# Recognition of MraZ by a designed minibinder

A lysine, set between a leucine and an aspartate, stood out at this site on the bacterial transcriptional regulator MraZ. This short stretch offered a nonpolar surface and both kinds of charge, with the face of a helix nearby. The binding partner was a 94-residue minibinder.

Target sequence: MRSQYTFTGQYDFVIDSKNRINIPSIFRKQLNKSDKNTFVITKGIDHCIWVYPLGEWEKIEKELSQLSSLSKTNRIFLRNHLRHAKIVSSDDQGRLILTKNLIQYANILKDITIIGVLNKIEIWDNATLEVSDNNQSIDEDSYEELSKSVNI

Starting binder sequence: SKEKEYRKQVLKIFKDPEIKEKIKKVKEEARERYENGDKKPLSPKYLARFKDKDGELVNLYVKYYPEFKTLAAVAATKNEVIPLNFSEEEIENQ

Computed backbone of the complex, before any changes:
């Protein structure tokens, strides 16, 4: 069974002077009571911030706990994805406070873009994302193979 | 690190009179929109291209925030996108 969360779409906002961002209301409506308005924020592989509802993070954590620590690749992967994770709760207005380290990593100054990517939310600096979108250097055969493997 | 290397190379690029003129135009456009209350963000503009130590081509894009006196730069290679920031003071000291 795949994730219950199906975040999609792009939403443009600005970060405020207290490093707060709004989670789009359409994303907040997908939260379960068991999420307790709590998220895990961490570094993305690209220079962005990944945001998971608490319930989704718990499922990811269970999957990660099954990786053998005898594998060097597994240890590096776990370290890269876990060490920068922070548990944060949204306020009464649906805002999250981002950490300074994540803001610096994503180079967020003011204009942000929030993207739903199925089981997670991505927070990007607007300029970084625009350049990244225009800088897509991918293998065309791999992209075509992926397109054939999904019915879209 | 690539960020430290790219920062050094970009600061050298800022010494070029043609680049200084491009940055001046980017700043002027950003200030005009800011003063007019236009809240739609400007897209980053291509500024320059250079090669890194490994010979990889790096395209440099910039966007200026008048309210922070900051030039937001984004360095892009085929494999990654690395954001950089430069204060007004850093730019003018070149």
């Amino acid at each position: 069974m795949r994730s219950q969360y199906t975040f999609t779409g792009q939403y443009d906002f600005v970060i405020d002077s207290k490093n707060r961002i709004n989670i789009p209301s359409i994303f907040r409506k997908q939260l379960n009571k068991s999420d307790k308005n709590t998220f895990v924020i961490t570094k993305g592989i690209d220079h962005c911030i990944w945001v998971y509802p608490l319930g989704e993070w718990e499922k990811i954590e269970k999957e990660l706990s099954q990786l053998s620590s005898l594998s060097k690749t597994n240890r590096i992967f776990l370290r890269n994805h876990l060490r920068h994770a922070k548990i944060v709760s949204s306020d009464d207005q649906g805002r999250l406070i981002l950490t300074k380290n994540l803001i610096q990593y994503a180079n967020i100054l003011k204009d942000i873009t929030i993207i739903g990517v199925l089981n997670k939310i991505e927070i990007w600096d607007n300029a970084t994302l625009e350049v990244s979108d225009n800088n897509q250097s991918i293998d065309e055969d791999s992209y075509e193979e992926l397109s054939k493997s999904v019915n879209i | 690190s690539k960020e430290k290397e790219y920062r050094k190379q970009v600061l050298k690029i800022f010494k070029d009179p043609e680049i200084k003129e491009k940055i001046k135009k980017v700043k002027e456009e950003a200030r005009e929109r800011y003063e007019n209350g236009d809240k739609k963000p400007l897209s980053p503009k291509y500024l320059a291209r250079f090669k890194d130590k490994d010979g990889e081509l790096v395209n440099l894009y910039v966007k200026y925030y008048p309210e922070f006196k900051t030039l937001a730069a984004v360095a892009a290679t085929k494999n990654e996108v690395i954001p950089l920031n430069f204060s007004e003071e850093e730019i003018e000291n070149q």

All structures and binding outcomes here were predicted by computer rather than measured.

Initially, that lysine, the target's Lys110, paired with the binder's Glu67, while the target's Asp111 paired with the binder's Lys63. Binder strands lay across the target's Leu109 and the helix carrying Val131. Each mutant was made from, and compared with, the working design, meaning the best found so far. Every mutated position belonged to the binder.

## 1. Ala76, Val81 and Asn85

The first mutant had glutamine in place of Ala76, isoleucine in place of Val81 and phenylalanine in place of Asn85. On the target, the alanine had touched Asn135, the valine had met Val131, Ser132 and Asn135, and the asparagine had hydrogen-bonded to Asn107 and touched Leu109.

It ranked lower. The glutamine bonded to the backbone of target Val131, but the isoleucine lost Asn135 and the phenylalanine could not hydrogen-bond to Asn107. Binder Lys63 also switched from target Asp111 to Asp125, suggesting a wider shift.

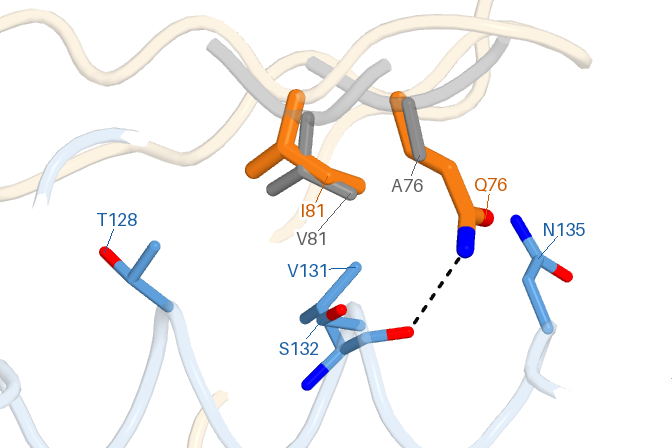
Isoleucine in place of Val81 and glutamine in place of Ala76 near target Val131, Ser132 and Asn135, with old side chains gray, new ones orange and target residues blue. In every panel, a dashed line is a polar contact in that particular model; the description keeps to bonds found in a majority of the models.

## 2. Phe68, Val81 and Asn85

Glutamate went in place of Phe68, which had rested on target Lys110. With it came histidine in place of Val81, against the target helix, and tryptophan in place of Asn85, the partner of target Asn107.

The combination ranked far lower, although the glutamate formed a salt bridge with target Lys110 and the histidine a hydrogen bond with Asn135. Added bulk or lost nonpolar contact may have outweighed these gains, but no mutation could be singled out.

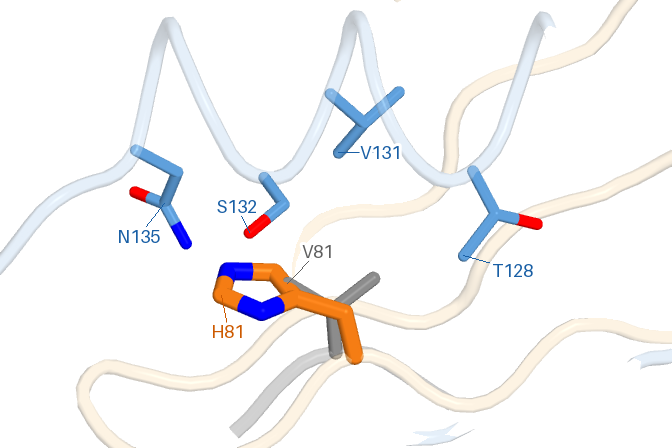
Histidine in place of Val81, with target Val131, Ser132 and Asn135.

## 3. Ile82

Methionine was tried in place of Ile82, a strand residue that only grazed target His47. The rank hardly moved, and isoleucine stayed. Methionine was equally peripheral, which probably explained the indifference.

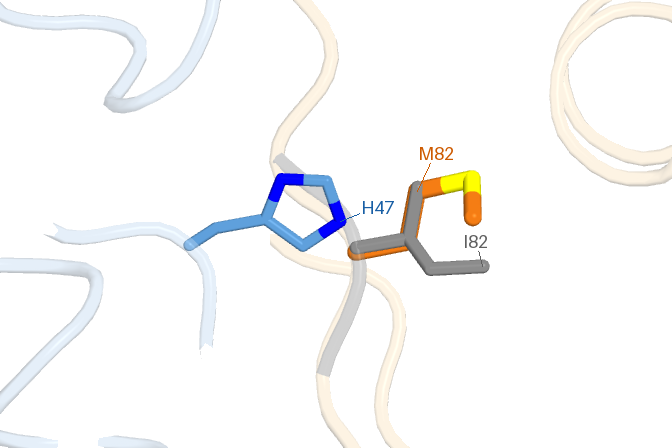
Methionine in place of Ile82, beside target His47.

## 4. Val81

This mutant carried only tyrosine in place of Val81, the strand residue against target Val131, Ser132 and Asn135. It ranked far lower. The ring reached target Asp46, His47, Trp124 and Thr128, while binder Val74 lost target Ala127 and Thr128. Tyrosine was apparently too large for the valine's seat.

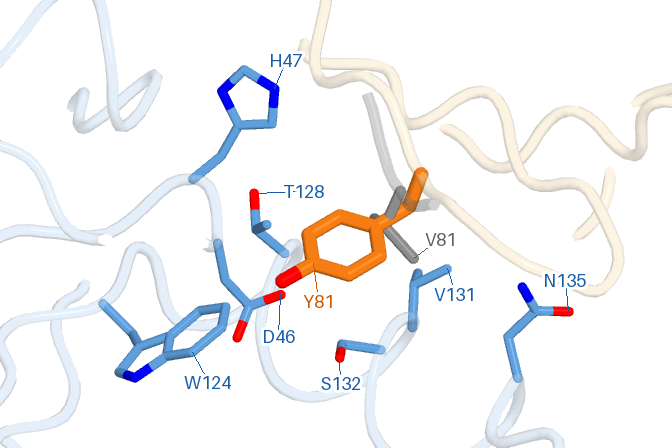
Tyrosine in place of Val81, among target Asp46, His47, Trp124, Thr128 and Ser132.

## 5. Lys78

Methionine went in place of Lys78, a loop residue that skimmed target Asn135 and Ser137. The mutant ranked about level and was not kept. Contact remained faint, so the charge here seemed to matter little.

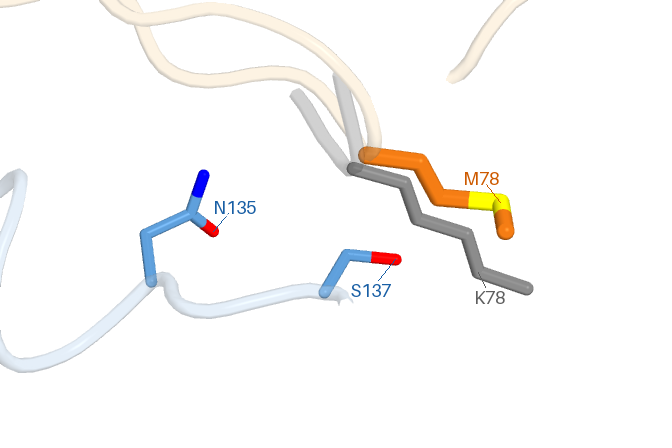
Methionine in place of Lys78, near target Asn135 and Ser137.

## 6. Glu67

Isoleucine was put in place of Glu67, the loop residue that formed a salt bridge with target Lys110. The result ranked far lower, and the binder could not be reliably placed on the target. A hydrocarbon side chain cannot balance a lysine's charge, and the ion pair had probably served as an anchor.

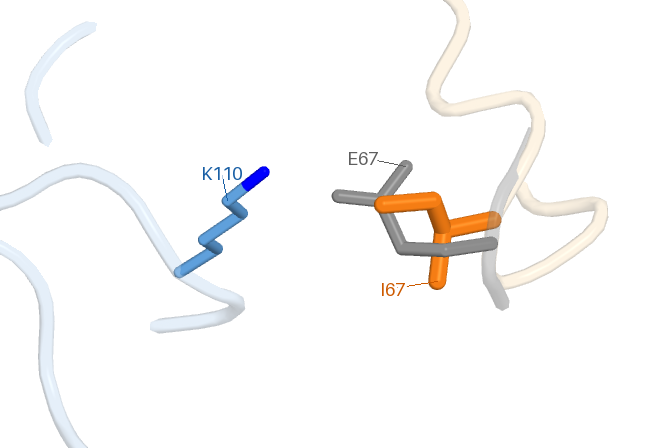
Isoleucine in place of Glu67, with target Lys110.

## 7. Thr70

Next came tyrosine in place of Thr70, a strand residue lying against target Leu109. This ranked lower. Tyrosine found no lasting partner, and the binder's Tyr65 and Val74 lost packing with the target's Asp111 and Ala127, respectively. The ring may not have fitted where threonine had.

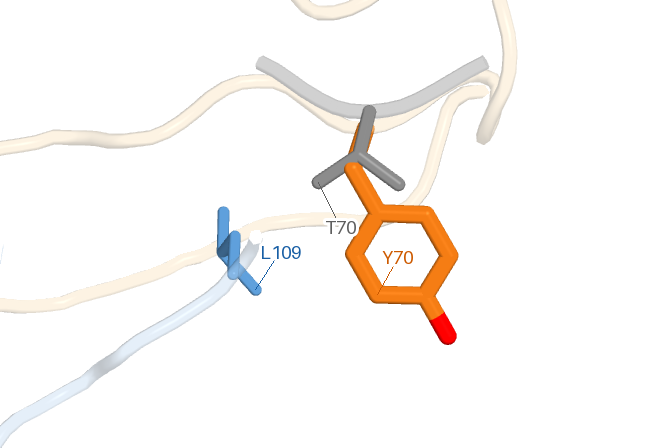
Tyrosine in place of Thr70, near target Leu109.

## 8. Thr77

Serine went in place of Thr77, a strand residue whose backbone hydrogen-bonded to target Asn135. The mutant ranked higher and became the working design. The bond persisted, as a main-chain interaction can when a side chain loses a methyl group, while binder Val81 drew away from target Val131. These contacts did not explain the gain.

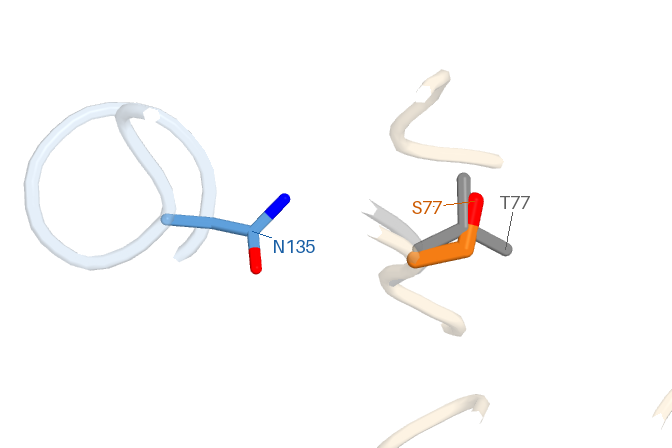
Serine in place of Thr77, beside target Asn135.

## 9. Tyr65, Ile82 and Leu84

This mutant combined phenylalanine in place of Tyr65, asparagine in place of Ile82 and methionine in place of Leu84. The tyrosine had covered target Leu109, Lys110 and Asp111, hydrogen-bonding to the last. The isoleucine had brushed target His47, and the leucine's backbone had bonded to target Asn107.

It ranked far lower, with no dependable bound arrangement. Losing the tyrosine hydroxyl or disturbing the strand at positions 82 and 84 could have been responsible.

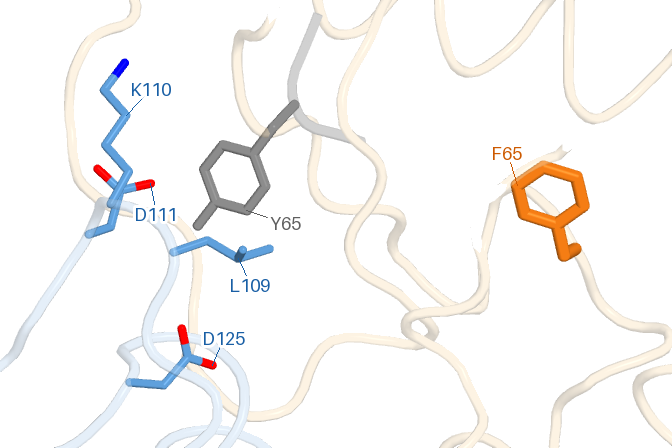
Phenylalanine in place of Tyr65, overlaid on the earlier design's pose, with target Leu109, Lys110 and Asp111.

## 10. Tyr65

Arginine alone was tested in place of Tyr65, over target Leu109, Lys110 and Asp111. The mutant ranked far lower and its position on the target was uncertain. Although arginine can pair with aspartate, its flexible, charged chain was probably a poor substitute for an aromatic ring against leucine.

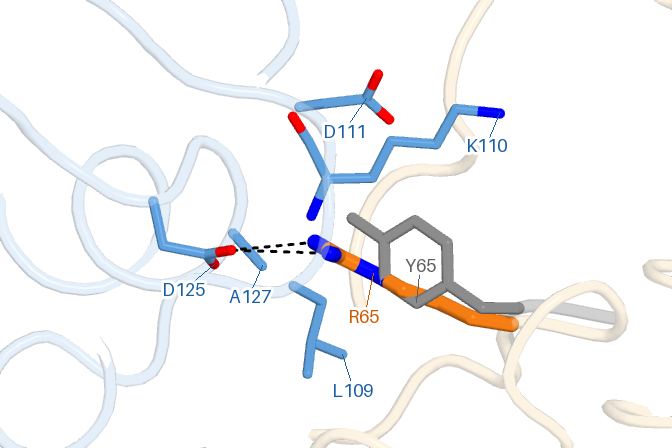
Arginine in place of Tyr65, with target Leu109, Lys110, Asp111 and Asp125.

## 11. Tyr61, Lys63 and Phe68

Glycine went in place of Tyr61, alanine in place of Lys63 and leucine in place of Phe68. The original residues had engaged target Val131, Asp111 and Lys110, respectively.

Ranking far lower, the mutant yielded no trustworthy complex. It had given up aromatic surface and a salt bridge together, and glycine may also have loosened the strand, so the causes could not be separated.

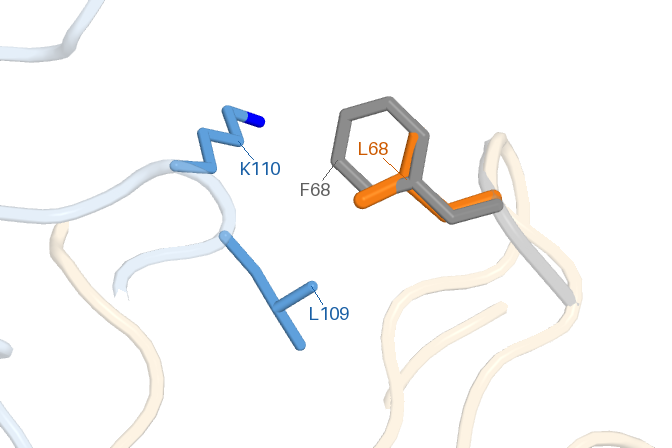
Leucine in place of Phe68, overlaid on the earlier design's pose, with target Leu109 and Lys110.

## 12. Val81

Leucine was tried in place of Val81, which now touched target Ser132 and Asn135. It ranked lower. Leucine reached target Val131 but lost Asn135, and packing on Asp111, Ala127 and Thr128 suffered elsewhere. Every replacement tried here was larger than valine, consistent with a space that had little room to spare.

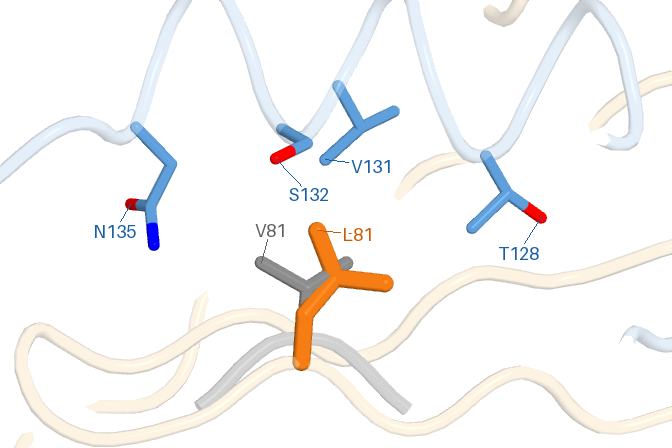
Leucine in place of Val81, with target Val131, Ser132 and Asn135.

## 13. Thr70

Proline went in place of Thr70, by now only lightly touching target Leu109. The mutant ranked lower. Proline sat more closely against that leucine, but binder Tyr65 lost its packing with target Asp111. Lacking an amide hydrogen, proline may have distorted the strand.

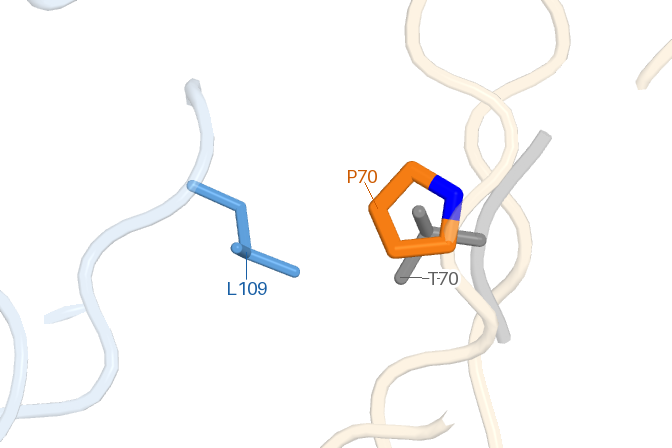
Proline in place of Thr70, beside target Leu109.

## 14. Val74, Ala76 and Pro83

The mutations were leucine in place of Val74, threonine in place of Ala76 and tyrosine in place of Pro83. On the target, the valine had met Ala127, Thr128 and Val131, the alanine Asn135, and the proline His47, Asn107 and Thr128.

Together they ranked far lower. Leucine kept the valine's partners and threonine added a hydrogen bond to target Asn135, but tyrosine retained only Asn107. Binder Tyr65 also parted from target Asp111, so the combined bulk may have shifted the sheet.

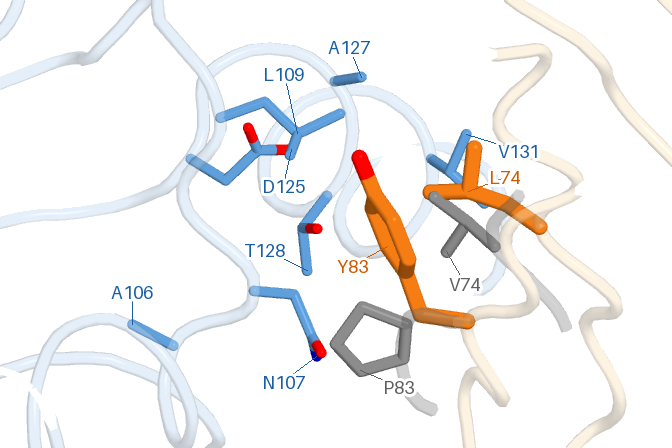
Tyrosine in place of Pro83 and leucine in place of Val74, with target Asn107, Ala127, Thr128 and Val131.

## 15. Lys63, Phe68 and Val74

Glutamine went in place of Lys63, the ionic partner of target Asp111. Alongside it were methionine in place of Phe68, on target Lys110, and isoleucine in place of Val74, on the target helix.

This mutant ranked far lower. Methionine touched target Leu109 and Lys110, isoleucine lost Thr128, and glutamine merely grazed Ala127. Target Asp111 lost both its salt bridge and its contact with binder Tyr65, a plausible cause that was not isolated.

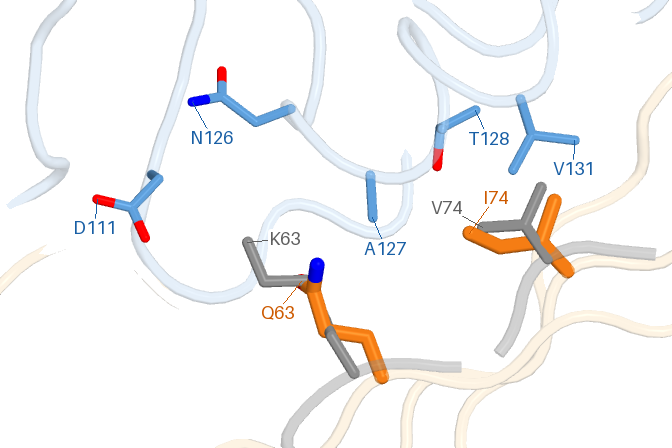
Isoleucine in place of Val74 and glutamine in place of Lys63, with target Asp111, Ala127, Thr128 and Val131.

## 16. Glu35, Lys39 and Ala72

This mutant had arginine in place of Glu35, threonine in place of Lys39 and lysine in place of Ala72. The first two positions, in a helix and a loop, had made no persistent contact, while the alanine, on a strand, had scarcely reached target Leu109.

It ranked higher and became the working design. Lys72 formed a salt bridge with target Asp125, hydrogen-bonded to the side chain and backbone of Asn107, and lay against Ala127. The gain came even though binder Tyr65 lost its contacts with target Asp111. Arg35 and Thr39 still had no regular partners, making the lysine the likeliest contributor, though it was never tested alone.

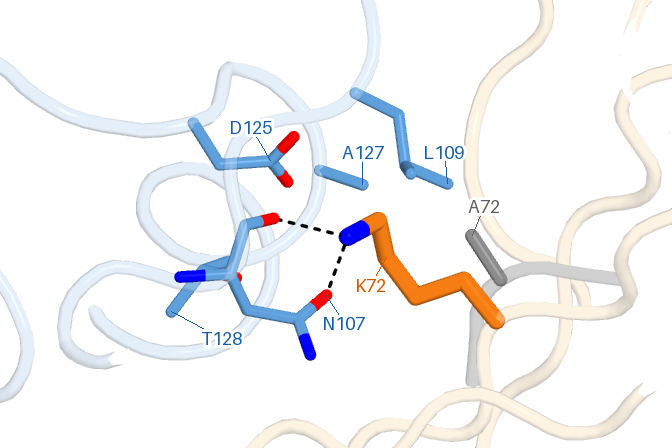
Lysine in place of Ala72, with target Asn107, Asp125 and Ala127.

## What the predictions favored

The best design overall carried Arg35, Thr39, Lys72 and Ser77. It ranked higher than the start, and its interface was predicted with confidence.

Final binder sequence: SKEKEYRKQVLKIFKDPEIKEKIKKVKEEARERYRNGDTKPLSPKYLARFKDKDGELVNLYVKYYPEFKTLKAVAASKNEVIPLNFSEEEIENQ

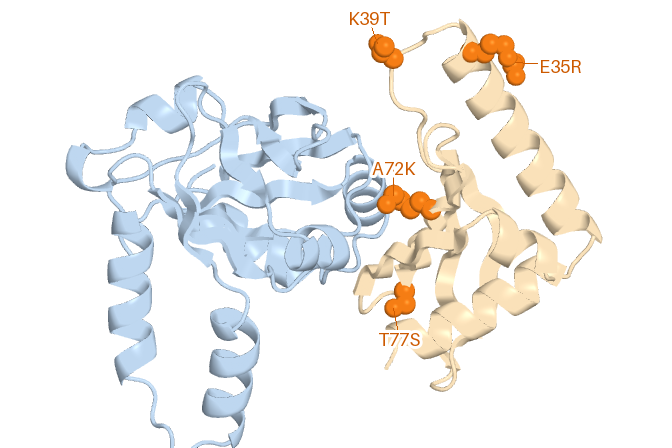
The whole final complex, with the target pale blue, the binder pale orange and side chains that differ from the start as orange spheres.

The predictions favored complementary charges: an acid at binder position 67 for target Lys110 and, on less direct evidence, lysines at 63 and 72 for target Asp111 and Asp125. Around target Leu109 and Lys110, the best binder retained aromatic Tyr65 and Phe68 and a small Thr70. Compact binder residues, Pro44, Val74, Val81 and Pro83, met the target helix, while the Ser77 backbone and Asn85 supplied hydrogen bonds to target asparagines.

The changes to avoid were a nonpolar residue at binder position 67, arginine at 65, tyrosine or proline at 70, and side chains larger than valine at 81. An added hydrogen bond or salt bridge did not ensure better predicted binding, particularly when it came with extra bulk against the helix.